# Mutating a nanobody against a Vibrio OmpR/PhoB-type domain

Our target is an OmpR/PhoB-type domain-containing protein from Vibrio: MNNEIYLGDLTLDTETRNITNKQGNKIHLRPHLFAVLCLLLENPGQPVPRKDIVSVCWDNQPMPTQALTNVVYYLRNVFIRLRVSNIKIVTIPRYGYTLFIIPNTDERDRLASEKHPKASTQQLSSAHSGE

Our starting binder is a nanobody, numbered sequentially along its chain: QVQLVESGGGSVQAGGSLRLSCAASGSIDFLFAMGWFRQAPGKEREGVAALRVFEDDTYYANSVKGRFTVSLDNAKNTVYLQMNSLKPEDTALYYCAALDSPDGDPLSPSDMDYWGQGTQVTVSA

Every structure and outcome we discuss is a model's prediction, and none comes from an experiment.

## 1. Position 28

We alter the binder by mutating isoleucine 28 to valine, and its predicted grip on the target loosens. This trims a greasy side chain in CDR1, the first binding loop. Neither design settles into a reliable pose, so we have no contacts to blame. The starting design remains the running best.

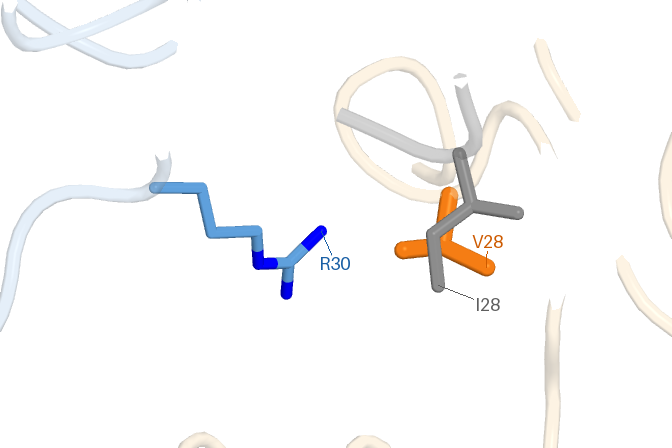
Isoleucine 28 to valine is shown with target Arg30; in close-ups, old side chains are gray, new ones orange and target residues blue. Throughout, dashed lines are the polar contacts of just the one model drawn; some don't hold up in repeat predictions, and the text doesn't count them.

## 2. Position 32

With phenylalanine 32 changed to valine, the complex is likely looser than with the running best. CDR1 gives up an aromatic ring, but with both poses uncertain, we cannot say what that ring touches. We keep phenylalanine.

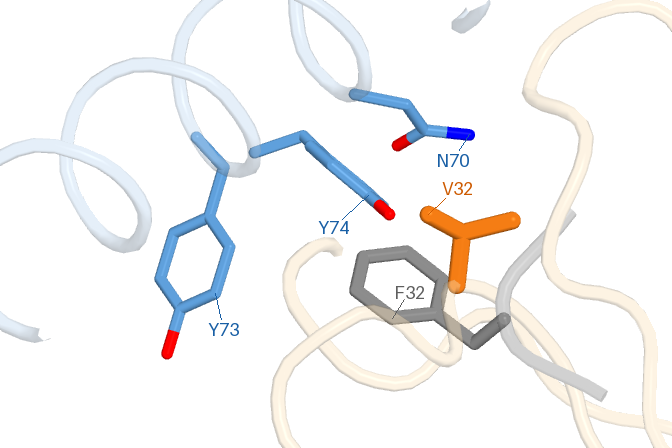
Phenylalanine 32 to valine, with target Asn70, Tyr73 and Tyr74.

## 3. Position 29

In models of the complex, the aspartate 29 to leucine variant binds less favorably than the running best. A negative charge in CDR1 becomes hydrocarbon. Again there is no dependable pose to explain the result, and aspartate stays.

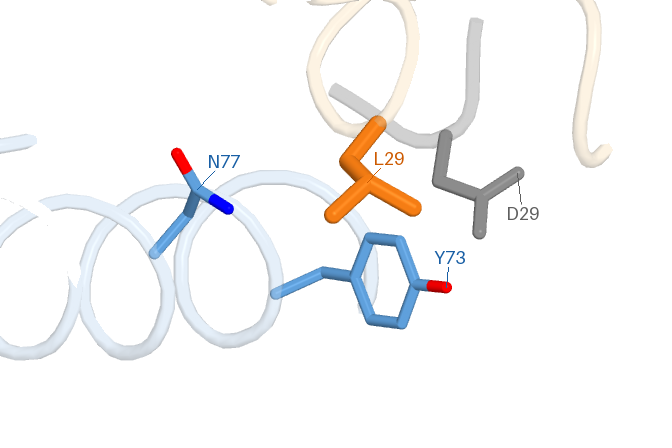
Aspartate 29 to leucine, with target Tyr73 and Asn77, the old binder laid onto the new pose.

## 4. Positions 27 and 29

Next we build serine 27 to glutamine and aspartate 29 to serine into the running best. This variant is the weaker predicted binder. Both CDR1 positions stay polar, though the charge goes. The pose remains unresolved, we cannot separate the mutations, and we drop both.

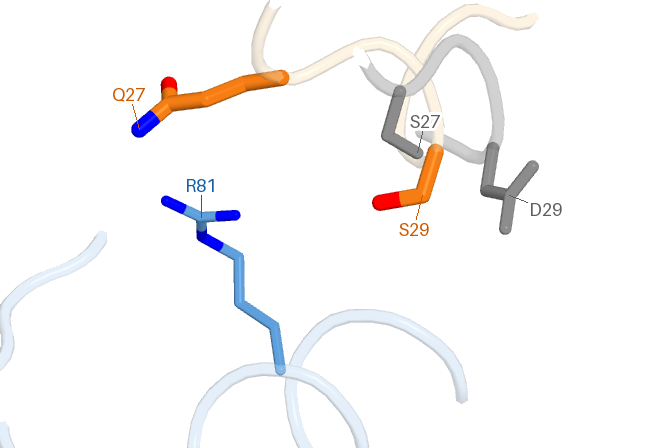
Serine 27 to glutamine and aspartate 29 to serine, with target Arg81, the old binder laid onto the new pose.

## 5. Positions 27 and 54

The sequence containing serine 27 to lysine and phenylalanine 54 to arginine is expected to bind more loosely. It adds positive charge to CDR1 and CDR2, and still finds no convincing pose. Neither mutation goes forward.

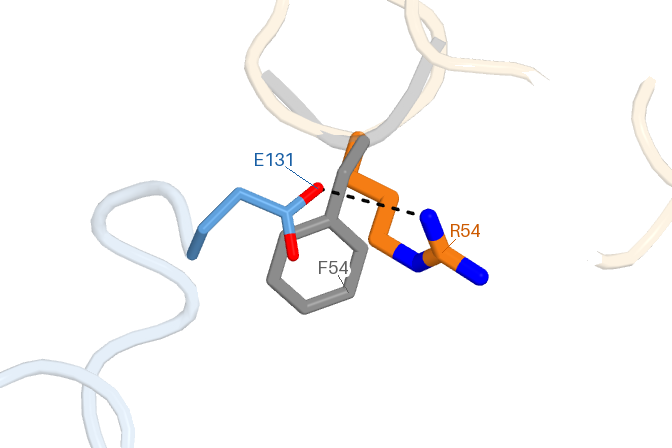
Phenylalanine 54 to arginine, with target Glu131, the old binder laid onto the new pose.

## 6. Positions 100 and 102

With aspartate 100 to leucine and proline 102 to leucine, both in CDR3, the modelled association is stronger than in the running best. Now we have a pose to read. Binder Leu100 rests against target Pro64 and Gln66, and its backbone hydrogen-bonds to target Asn70. Binder Leu102 lies against Asn70 and Tyr73 on the same target helix.

Leucines plausibly suit this uncharged patch, where aspartate would be costly to bury. The pair shares the credit, and this variant becomes the running best.

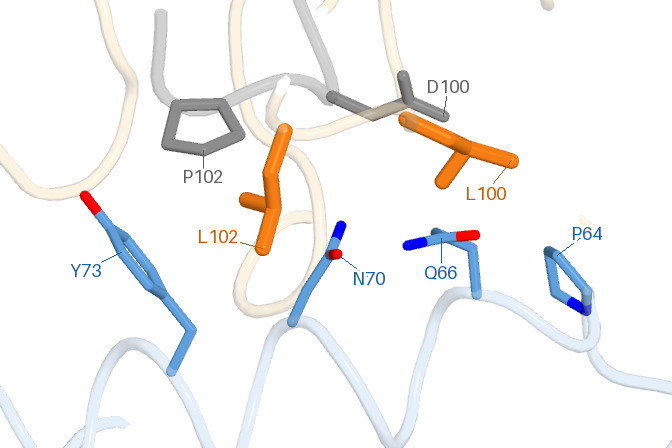
Aspartate 100 and proline 102 to leucine, with target Pro64, Gln66, Asn70 and Tyr73.

## 7. Position 114

We change tyrosine 114 to leucine, and the predicted grip loosens sharply. This CDR3 tyrosine only grazes target Pro64, yet without it the pose becomes unreliable. So slight a contact doesn't explain the loss; perhaps the ring supports the binder's own loop. Tyrosine stays.

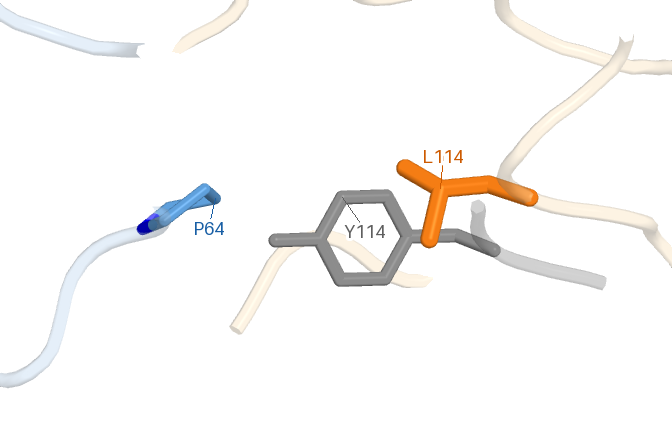
Tyrosine 114 to leucine, with target Pro64.

## 8. Position 100

The complex bearing leucine 100 to threonine is likely far looser than with the running best. No dependable pose survives. Threonine could in principle make the same backbone hydrogen bond, so I suspect the side chain: shorter and more polar, it would cover target Pro64 and Gln66 less well. We keep leucine.

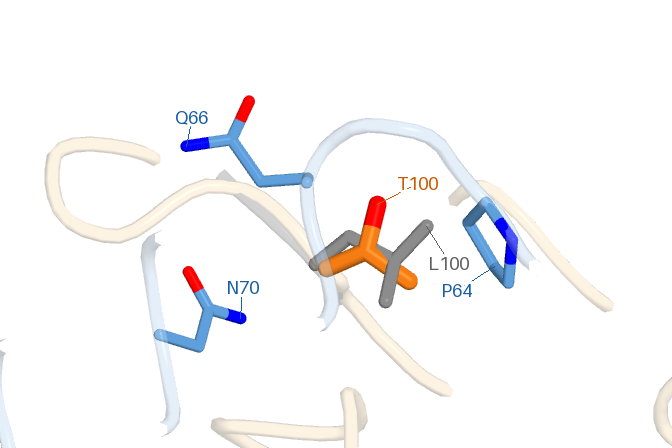
Leucine 100 to threonine, with target Pro64, Gln66 and Asn70, the variant laid onto the earlier pose.

## 9. Positions 28 and 100

Modelled with the target, the variant with isoleucine 28 to threonine and leucine 100 to glutamate binds much less favorably. Binder Ile28 only brushes target Arg30, whereas Leu100 sits against the Pro64 patch. A charge there may be what unsettles the pose, but the mutations come together, and we discard both.

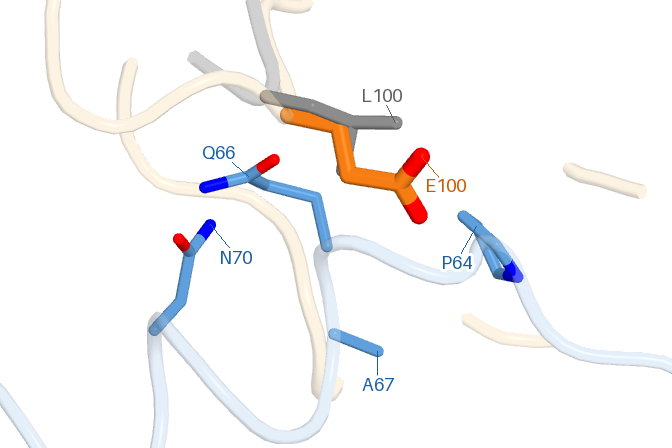
Leucine 100 to glutamate, with target Pro64, Gln66, Ala67 and Asn70, the variant laid onto the earlier pose.

## 10. Positions 55 and 100

We build glutamate 55 to tyrosine and leucine 100 to threonine into the running best, and get a far weaker predicted binder with no clear pose. Glu55, in CDR2, makes only glancing contact with target Tyr73 and Asn77. Thr100 is already costly alone, so we learn only that Tyr55 doesn't rescue it. Neither is kept.

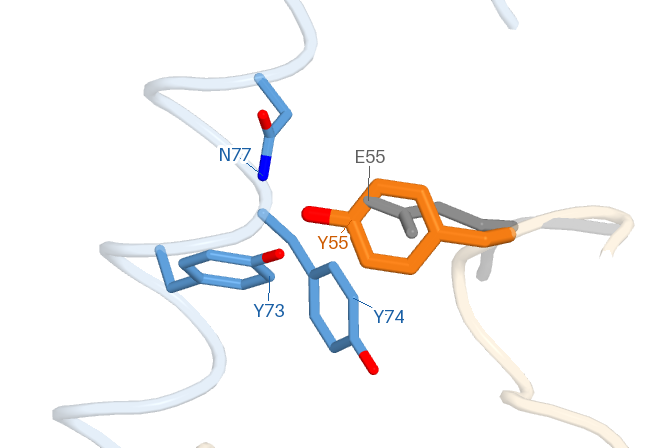
Glutamate 55 to tyrosine, with target Tyr73, Tyr74 and Asn77, the variant laid onto the earlier pose.

## 11. Positions 30 and 54

The sequence containing phenylalanine 30 to isoleucine and phenylalanine 54 to valine is predicted to bind much more loosely. In the running best, Phe30 of CDR1 nestles against target Met63, Pro64 and Ala67, its backbone hydrogen-bonding to Asn70, while Phe54 of CDR2 meets target Tyr74. The variant's pose is uncertain. Smaller, branched side chains may not replace those flat rings, though we can't tell which loss matters. Both rings stay.

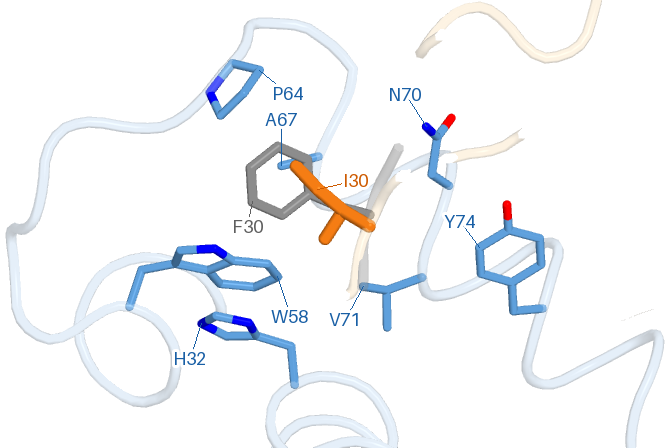
Phenylalanine 30 to isoleucine, with target residues including Pro64, Ala67, Asn70 and Tyr74.

## 12. Position 54

In the phenylalanine 54 to tyrosine variant, the computed association is far stronger than in the running best. The ring keeps its contact with target Tyr74 and now also meets Arg30 and Leu33. Elsewhere, binder Asp29 gains a salt bridge to target Arg30, and binder Leu102 reaches target Tyr74.

All we have added is a hydroxyl. It probably extends the ring's reach and suits the polar surroundings of arginine, helping the other loops settle. This is our new running best.

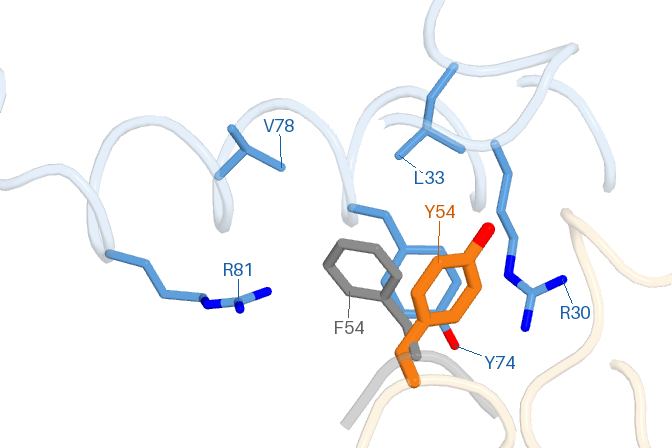
Phenylalanine 54 to tyrosine, with target residues including Arg30, Leu33 and Tyr74.

## 13. Position 102

We return leucine 102 to proline, and the predicted grip loosens greatly. Leucine spans target Asn70, Tyr73 and Tyr74; proline holds only Tyr73. Binder Phe32 picks up Tyr74, evidently without making up the difference. So Leu102 matters in its own right, probably through its hydrophobic reach, and we retain it.

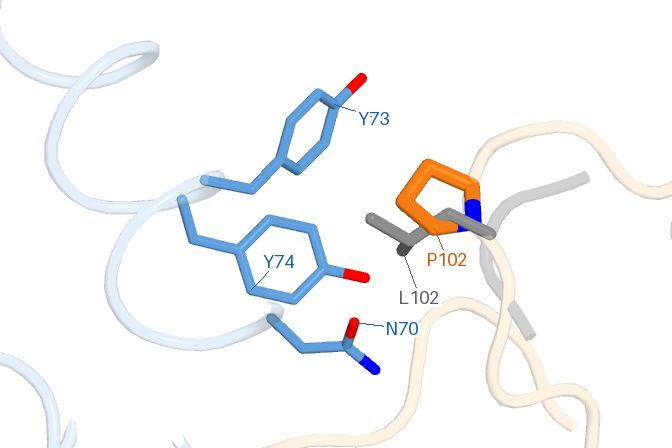
Leucine 102 to proline, with target Asn70, Tyr73 and Tyr74.

## 14. Positions 53 and 102

With valine 53 to leucine and leucine 102 to lysine, the complex is likely much looser than with the running best. Position 53, in CDR2, loses its light touch on target Arg30. Lys102 keeps target Tyr73 but loses Asn70 and Tyr74, suggesting that length cannot replace leucine's branched, greasy tip. Either mutation could contribute, and neither goes forward.

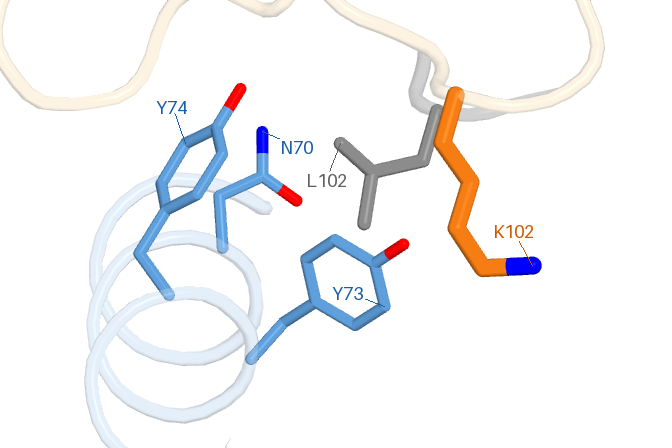
Leucine 102 to lysine, with target Asn70, Tyr73 and Tyr74.

## 15. Positions 29 and 102

In the models, the variant with aspartate 29 to glycine and leucine 102 to arginine binds far less favorably and has no trustworthy pose. Binder Asp29 lies against target Arg30 and His32, pairing with the arginine's charge and hydrogen-bonding to the histidine's side chain and backbone. Glycine has no side chain for that work, and Arg102 brings charge to the target's tyrosine patch. Either could be responsible; we drop both.

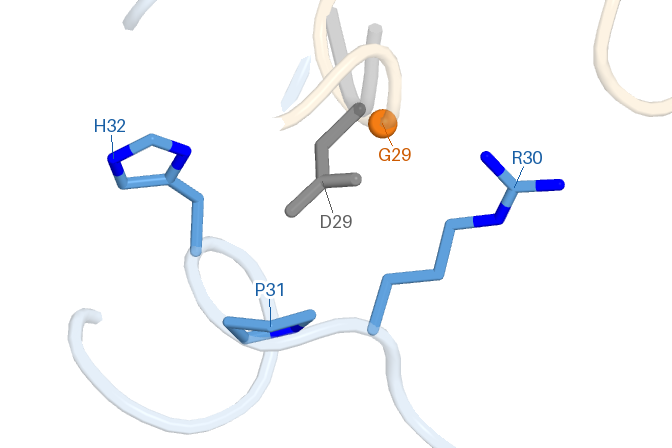
Aspartate 29 to glycine, with target Arg30, Pro31 and His32.

## 16. Position 54

Built from the running best, the tyrosine 54 to leucine variant is much the weaker predicted binder. Tyrosine's fit against target Arg30, Leu33 and Tyr74 gives way to an uncertain pose. Greasiness alone seems insufficient here: phenylalanine supports a pose and tyrosine improves on it, which points to a flat aromatic face. Tyr54 stays.

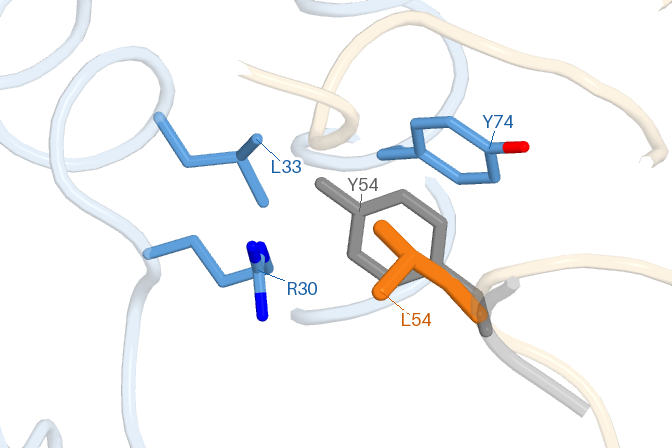
Tyrosine 54 to leucine, with target Arg30, Leu33 and Tyr74.

## 17. Position 30

The sequence containing phenylalanine 30 to tyrosine is expected to bind more tightly. Either ring rests on target Pro64 and Ala67, with the same backbone hydrogen bond to Asn70, so the contacts don't explain the gain. The hydroxyl may simply suit a partly exposed spot. We carry it forward.

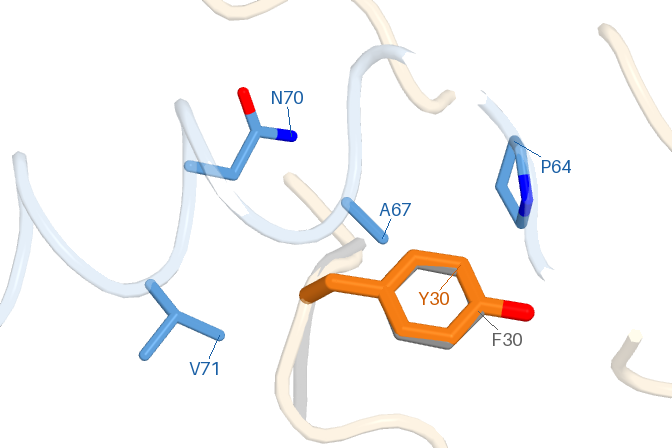
Phenylalanine 30 to tyrosine, with target Pro64, Ala67, Asn70 and Val71.

## What the predictions favor

That variant is our best overall, carrying Tyr30, Tyr54, Leu100 and Leu102: QVQLVESGGGSVQAGGSLRLSCAASGSIDYLFAMGWFRQAPGKEREGVAALRVYEDDTYYANSVKGRFTVSLDNAKNTVYLQMNSLKPEDTALYYCAALLSLDGDPLSPSDMDYWGQGTQVTVSA

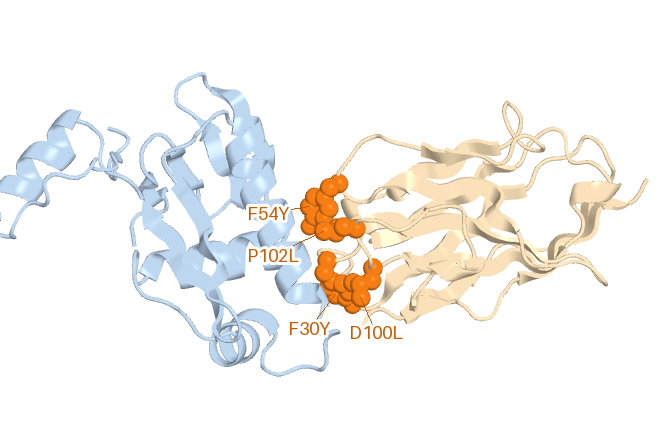
The whole final complex, target pale blue and binder pale orange, with side chains that differ from the start as orange spheres.

Its predicted binding is far better than the start's, although the modelled interface earns only moderate confidence.

The predictions favor covering the target from Pro64 to Tyr74 with uncharged side chains: leucine at binder position 100 against Pro64 and Gln66, leucine at 102 against Asn70, Tyr73 and Tyr74, and tyrosine at 30 against Pro64 and Ala67. Target Asn70 also hydrogen-bonds to the binder's backbone at 30 and 100. Tyrosine at binder position 54 links target Tyr74 to Leu33 and Arg30.

Around target Arg30 and His32, the models favor polar partners. Binder Asp29 and Ser27 hydrogen-bond to His32, while binder Asn74 and the backbone of Val53 engage Arg30. Asp29 still touches that arginine, though the salt bridge is not evident in the final model.

The predictions argue against threonine at binder position 100, proline at 102, and trading the ring at 54 or 114 for leucine. Charge at 100 or 102 also looks unfavorable, although we only see it change alongside other mutations.